Reshaping a minibinder for a Clostridiaceae DUF3783 protein

A tryptophan with a tyrosine beside it marks one flank of the binding site on the target, a DUF3783 domain-containing protein from Clostridiaceae. The structures and binding effects described here all come from computation, with no experiment behind them.

The target sequence is MLNNHKSILIYGLDKEGQQALIAPNYSTIVISKEMANMKIKEIIDGYKFESNDKELPEEKVVIFNNFTDEELQGMIKLIRAVAPGCILAVVTPTSIDWTFAYLVEHLMEEREWYRSQQKGRS

The starting binder, 64 residues long, is MTEEEKEELEILKRLETLIKEAKEAAKDEDDGGDFFIFIMSIVKKKMGEKKYKRMRKAIFELLR

Structure prediction before any mutation:
């Protein structure tokens, strides 16, 4: 059985950040605001259709599909150097069925939980 | 040790290197939770959406 295809979904990075994340050992998929209501599995499969019912936030997001833990460790150093402040996630069996907009909203809610635990009153 | 505690320890053990690397990457400044979210997404993949929140406080404390 061949290795699974690896892909990285990128949203909100500028042209230089997008270019820095292109490599031959995985597919790089740039998400635009018109793809907000596409399901993650559709984006990974290469479909494109109009789905701009929902406005996406101004966030930088990088989502990893089919990477091993060791490969993820190596990618963190690159992303920190090129695109600090990115929301980072992996595709899961649950999130692959979510729309991109819903996934981003979910990740932002987890960030708010983190911030509430860190500061208390701030 | 309960089965839940055993499962949690196994997951932490498997993620130990990644957690250490994430903590080192955030050493200089608070990254706003980027690595916390990242680690938690991997936990969700390993445990599923129903159980991952058991790990959430522990992962937060390890990354501080």

The binder's second helix lies along target strand residues L88 to V90, between a helical surface bearing L72 and I76 and another bearing E110 and the aromatic pair W113 and Y114. Each candidate makes replacements in the binder and is compared with the parent sequence, the best design so far.

Are F35→G and K45→E likely to hurt the interaction? Binder F35 rests on target I76 and L88, and K45 lies against target V90 and T92. Yes, predicted binding weakens. E45 keeps both neighbors, but G35 only grazes target R80. Losing a ring from a hydrophobic patch is the likelier cause, though the pair cannot be separated.

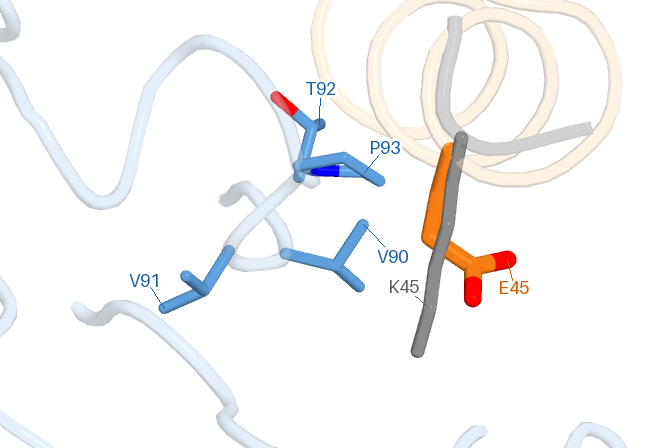
K45→E beside target V90 and T92, with the old side chain gray, the new one orange and target residues blue. Each close-up shows one of several predicted models, with close polar atoms joined by dashes; the discussion ignores those that don't recur across predictions.

Is F38→L tolerated without loss of affinity? This second-helix phenylalanine meets target F64, L72, L88 and A89, and its backbone hydrogen bonds to that of L88. No, modelled affinity drops. Leucine keeps the bond and trades L72 for I76. The smaller side chain may fill this hollow less well in this parent sequence.

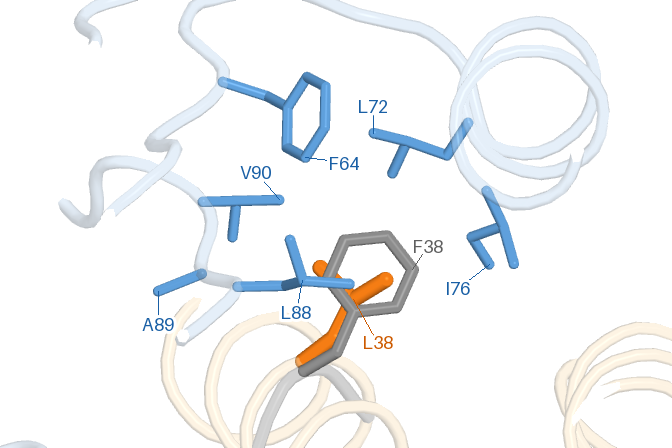
F38→L among target F64, L72, I76, L88 and A89.

How does T17→G, which removes a first-helix side chain touching target Q73, compare with the parent sequence? It is predicted to match it closely. Glycine hardly reaches Q73, while binder L18 and E21 pick up target L72 and I76. The threonine's contact seems dispensable, but the parent sequence stays.

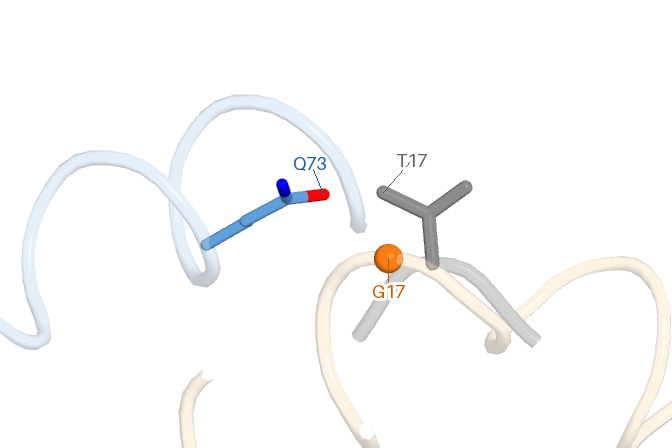
T17→G near target Q73.

Is F38→L likely to hurt when combined with K45→P? The phenylalanine occupies the hollow by target F64 and L88, and the lysine spans target V90 and T92. Yes, computed binding is weaker. L38 again swaps L72 for I76, P45 retains only T92, and binder K46 loses its salt bridge to target D69. Proline may distort the helix, although F38→L alone already carries a cost here.

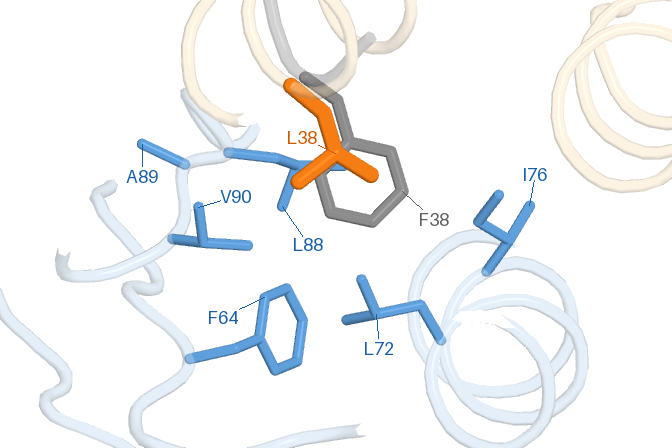
F38→L in the hollow lined by target F64, L72, I76 and L88.

Is G32→K tolerated, early in the second helix, where glycine just brushes target R111, Y114 and R115? Yes, and predicted affinity even improves. The lysine itself only skims Y114, but binder E29 gains a hydrogen bond to that tyrosine and binder K27 moves against target R80, despite their like charges. Replacing a flexible glycine may steady the helix. This candidate becomes the parent sequence.

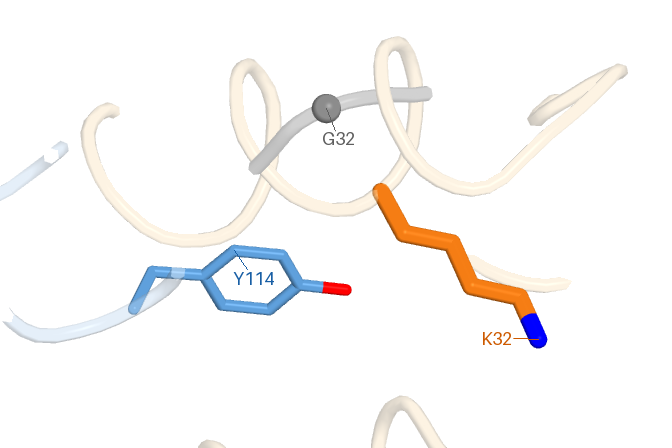
G32→K near target Y114, with the old binder laid onto the new pose.

How does a candidate with D31→W and E49→V compare? Binder D31 makes only glancing contact with target R80, while loop residue E49 lies on target T94 and W98. It falls short in the prediction. W31 spreads over target I79, R80 and P84, and V49 keeps only T94. The added surface may not repay the loss of W98 and two acidic groups.

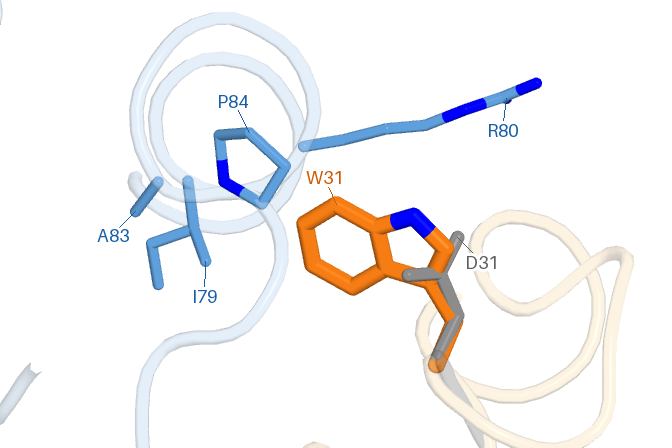
D31→W beside target I79, R80 and P84.

Are F38→L and R56→Q likely to hurt this parent sequence? Here F38 reaches target F64, L72, I79, L88 and A89, while third-helix R56 pairs with target E110 and leans on W113. No, the modelled interaction stays about the same. L38 keeps L88, A89 and the backbone bond, and Q56 keeps W113. Binder K44 takes up a salt bridge to E110, perhaps compensating. Neither replacement is kept.

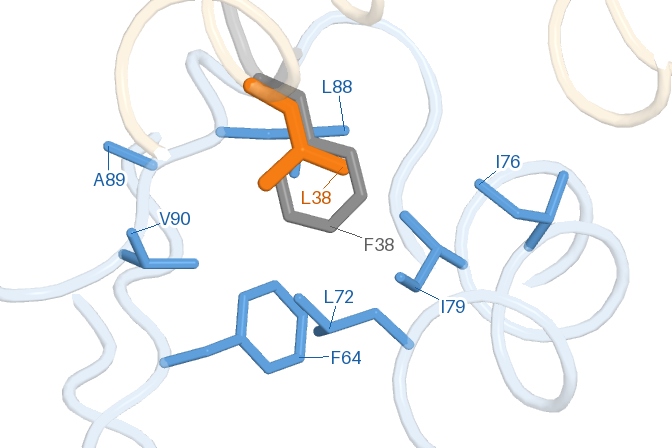
F38→L with target F64, L72, I79, L88 and A89.

Are A22→V and I42→R tolerated? First-helix A22 lightly touches target I76, and second-helix I42 sits on target L72 and V90. No, a great deal of predicted affinity is lost. V22 has no consistent contact, while R42 keeps both neighbors and adds a salt bridge to target D69. Placing a charge in a hydrophobic patch probably costs more than the bridge returns, though valine may also crowd the binder's fold.

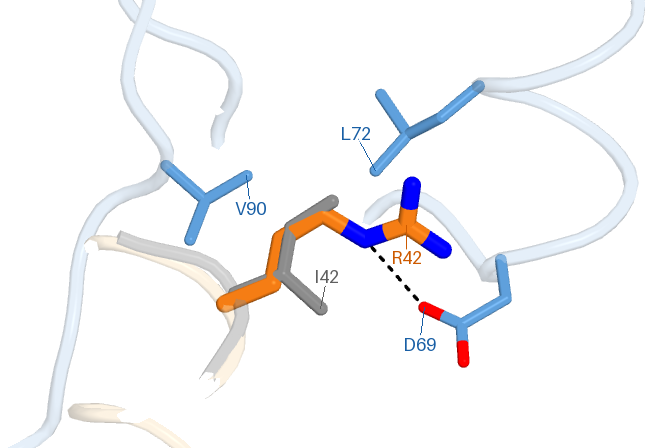
I42→R among target D69, L72 and V90.

How does the candidate with R14→N and L18→Q compare? In the first helix, R14 has no lasting target contact and L18 covers target Q73 and I76. Its computed binding is weaker. N14 stays clear of the target, and Q18 merely grazes D69 and Q73. Losing nonpolar cover for I76 is a plausible reason, though position 14 could matter indirectly.

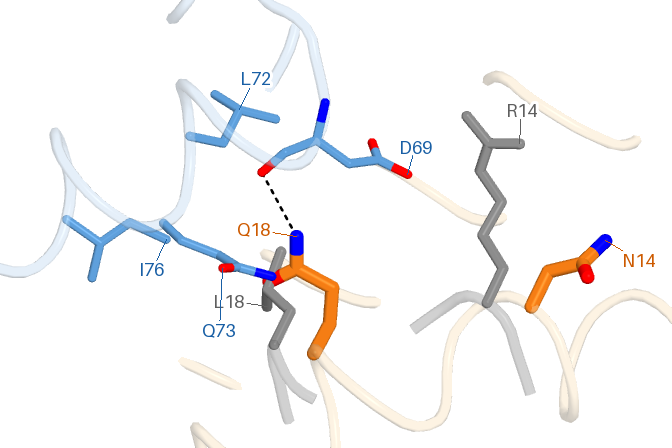
L18→Q and R14→N, with target D69, L72, Q73 and I76.

Are F36→K and S41→A likely to hurt? Binder F36 nestles against target W113 and Y114, while S41 touches target A89 and hydrogen bonds to the backbone of V90. Yes, and the predicted loss is large. K36 holds only Y114, and A41 scarcely meets the strand. An aromatic contact and a hydrogen bond vanish together, so either or both could be responsible.

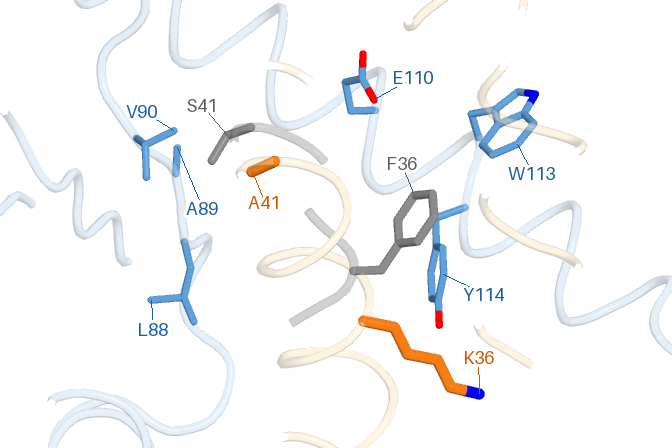
F36→K and S41→A, with target A89, V90, W113 and Y114.

Is A26→I tolerated at a loop position that just reaches target R80? No, modelled affinity falls. Isoleucine finds no regular partner, and binder E29 loses its hydrogen bond to target Y114. A branched side chain may disturb the loop, but the contacts offer no firm explanation.

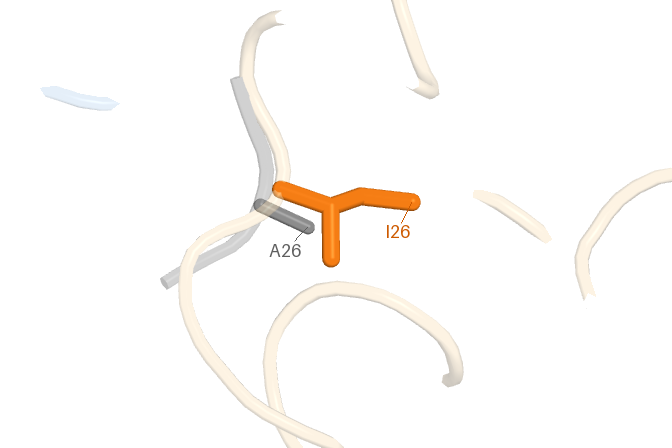
A26→I, with no target residue close enough to draw.

How does F38→L together with Y52→R compare? F38 fills the hollow between target F64, L72, I79 and the strand, and loop residue Y52 hydrogen bonds to target E110. The pair is predicted to outperform the parent sequence. L38 keeps L88, A89 and the backbone bond, while R52 makes no persistent target contact. Binder K44 gains a salt bridge to E110 as R56 loses one, and binder E49 hydrogen bonds to target H106. This rearrangement may help, but Y52→R is never tested alone, so the credit belongs to the pair. Both are carried forward in the new parent sequence.

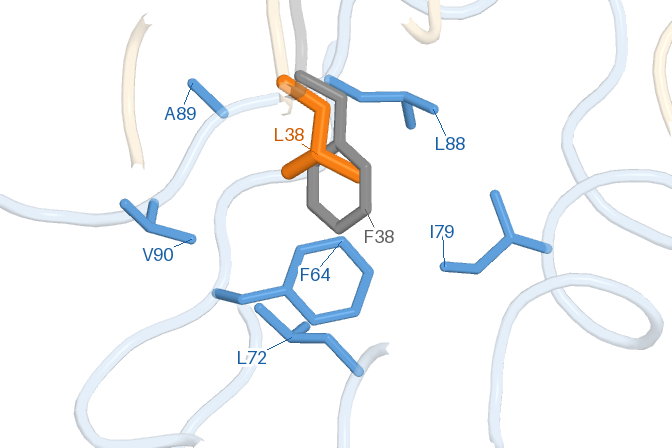
F38→L beside target L88 and A89, with F64, L72 and I79 also drawn.

Are D31→E and M40→Y likely to hurt? Binder D31 now forms a salt bridge with target R80, and M40 only brushes target E110. No, predicted binding is about unchanged. E31 loses the bridge, skimming R80 and P84, while Y40 settles against E110. The effects may be small or may cancel, and the parent sequence stands.

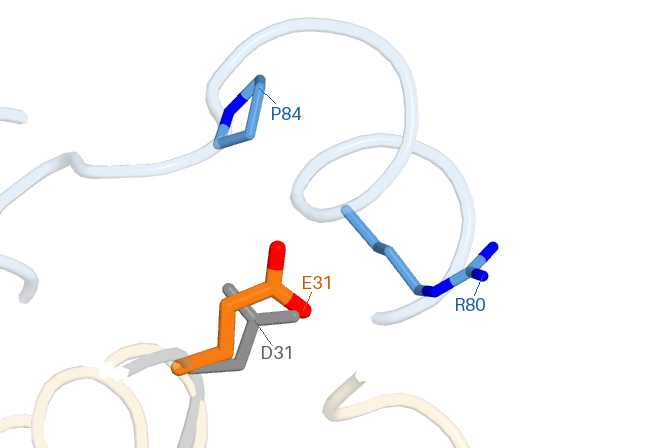
D31→E near target R80 and P84.

Are K32→L and I37→L tolerated? Binder K32 skims target Y114, and I37 lies against target L107, E110 and R111. Yes, with computed affinity essentially unchanged, so neither is adopted. L32 also skims Y114, and L37 keeps E110 and R111 but loses L107. Lysine and leucine both suit a helix better than glycine, which suggests that conformation matters more than charge at position 32.

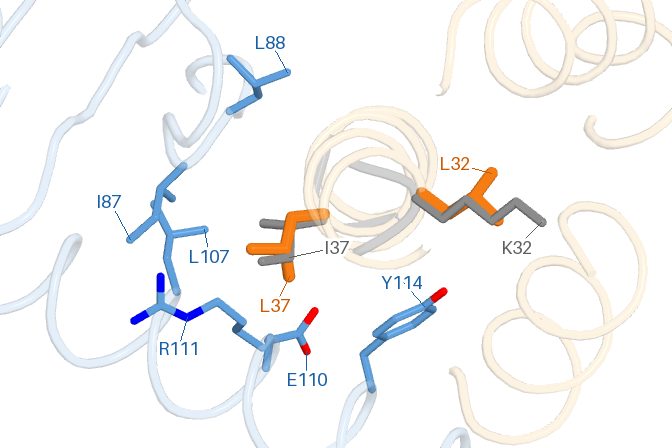
I37→L and K32→L, with target L107, E110, R111 and Y114.

How does the candidate with I42→T and K46→P compare? Binder I42 covers target L72 and V90, and K46 pairs with target D69. It falls short in modelled affinity. T42 keeps only V90, P46 loses touch with the target, and binder K44 loses its bonds to target H106 and E110. Threonine, like arginine earlier, probably suits this greasy spot poorly, and proline may unsettle the end of the helix.

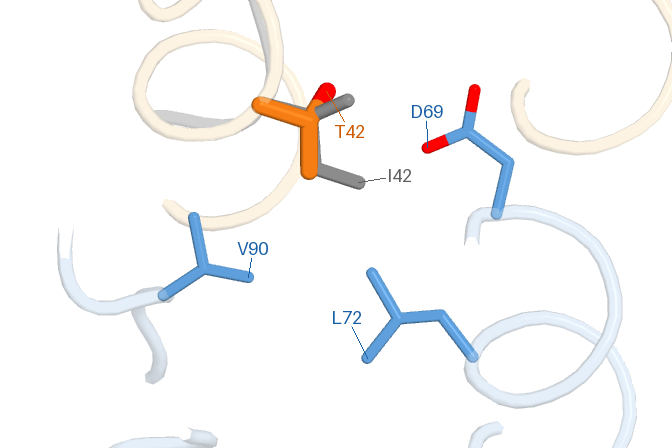
I42→T beside target D69, L72 and V90.

Are D30→W and G33→W likely to hurt? Early in the second helix, D30 has no regular target contact and G33 grazes target Y114. Yes, predicted binding suffers. W30 stays unengaged, while W33 meets target R111, Y114, R115 and Q118, hydrogen bonding to the last. Binder E29 loses Y114 and Q118, so the new ring may be displacing a useful contact.

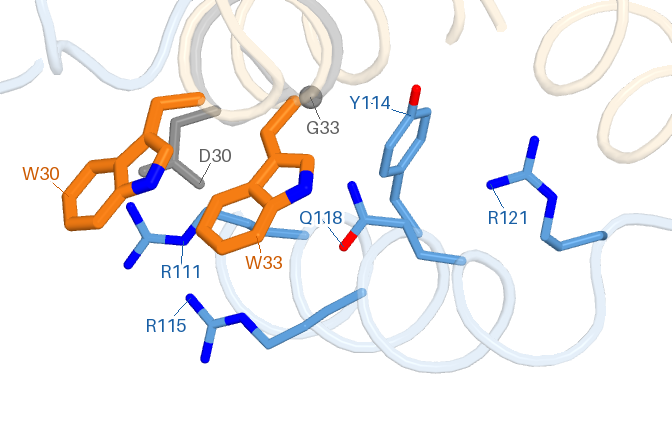
G33→W and D30→W, with target R111, Y114, R115 and Q118.

Is K27→M tolerated, where the loop lysine lies against the likewise positive target R80? Yes, with expected affinity about the same. Methionine drifts away from the target, so relief from repulsion may offset the lost contact. The parent sequence keeps its lysine.

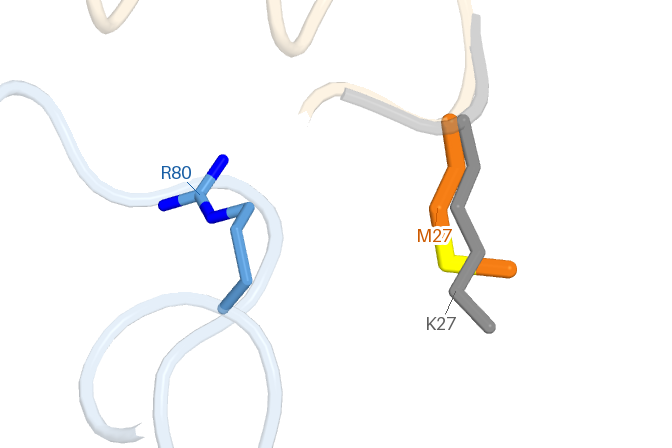
K27→M near target R80.

How does a candidate with L15→A and D34→K compare? First-helix L15 only brushes target D69, and second-helix D34 rests against target L88. It falls far short in the prediction. A15 has no lasting contact, and K34 shifts to target G85 and C86. The contacts do not account for so large a drop. Alanine might weaken the binder's fold, or lysine might sit poorly at the strand's edge.

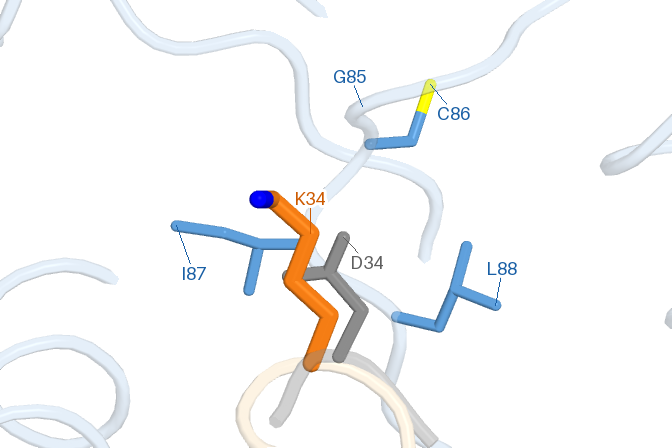
D34→K beside target G85, C86, I87 and L88.

Is D30→S likely to hurt, at a second-helix position with no consistent target contact? No, the computed interaction stays about the same. Serine is equally unengaged, and hydrogen bonds from binder E21 to target Q73 and from binder E49 to target H106 disappear without evident cost. A small polar residue seems adequate here, and the parent sequence remains.

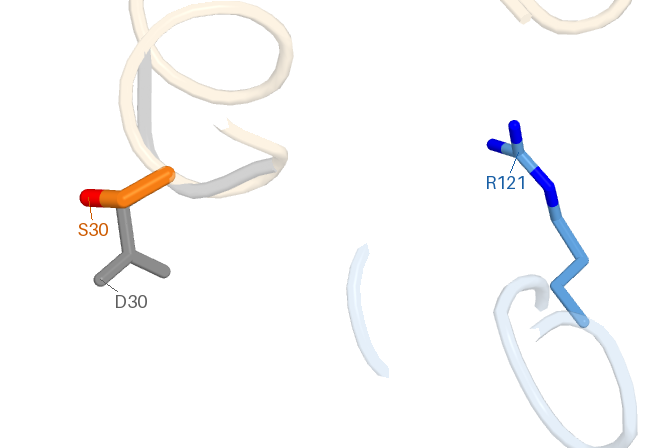
D30→S, with target R121.

The best design overall carries G32→K, F38→L and Y52→R. It is predicted to bind far better than the starting binder, with a confidently modelled interface.

Its sequence is MTEEEKEELEILKRLETLIKEAKEAAKDEDDKGDFFILIMSIVKKKMGEKKRKRMRKAIFELLR

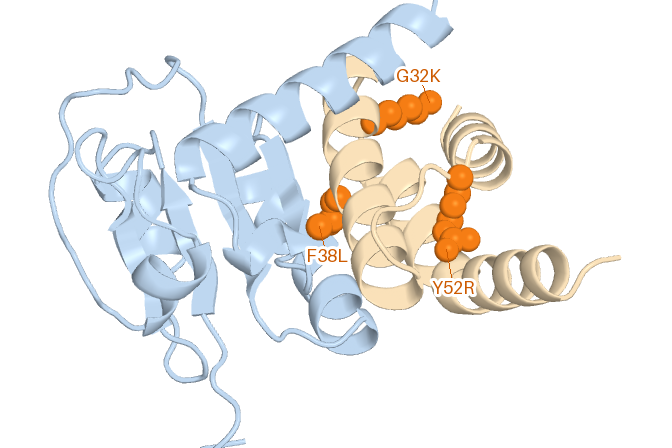
The final complex, with the target pale blue, the binder pale orange and the side chains that differ from the start as orange spheres.

The predictions favor a binder whose second helix offers hydrophobic side chains to the target's strand and flanking helices: F35 for target I76 and L88, F36 for target W113 and Y114, and I42 for target L72 and V90. Binder L18 adds cover for I76, and S41 supplies a small hydroxyl for the V90 backbone. Candidates altering these positions all lose predicted affinity, although always with a second replacement present. Position 38 bonds to the L88 backbone with either phenylalanine or leucine, and the value of leucine depends on the surrounding sequence.

Around this core, the favored design has a helix-forming residue at 32, lysines at 44 and 46 facing target E110 and D69, glutamate at 29 for target Y114, and F60 against the target's aromatic pair. Arginine at 52 is favored in company with L38. Binder positions 17, 27 and 30 accept at least some change. The predictions argue against charged or polar residues on the hydrophobic patches, proline late in the second helix, isoleucine at 26, the pairing of A15 with K34, and tryptophans at the rim, whose extra contacts bring no modelled gain in these candidates.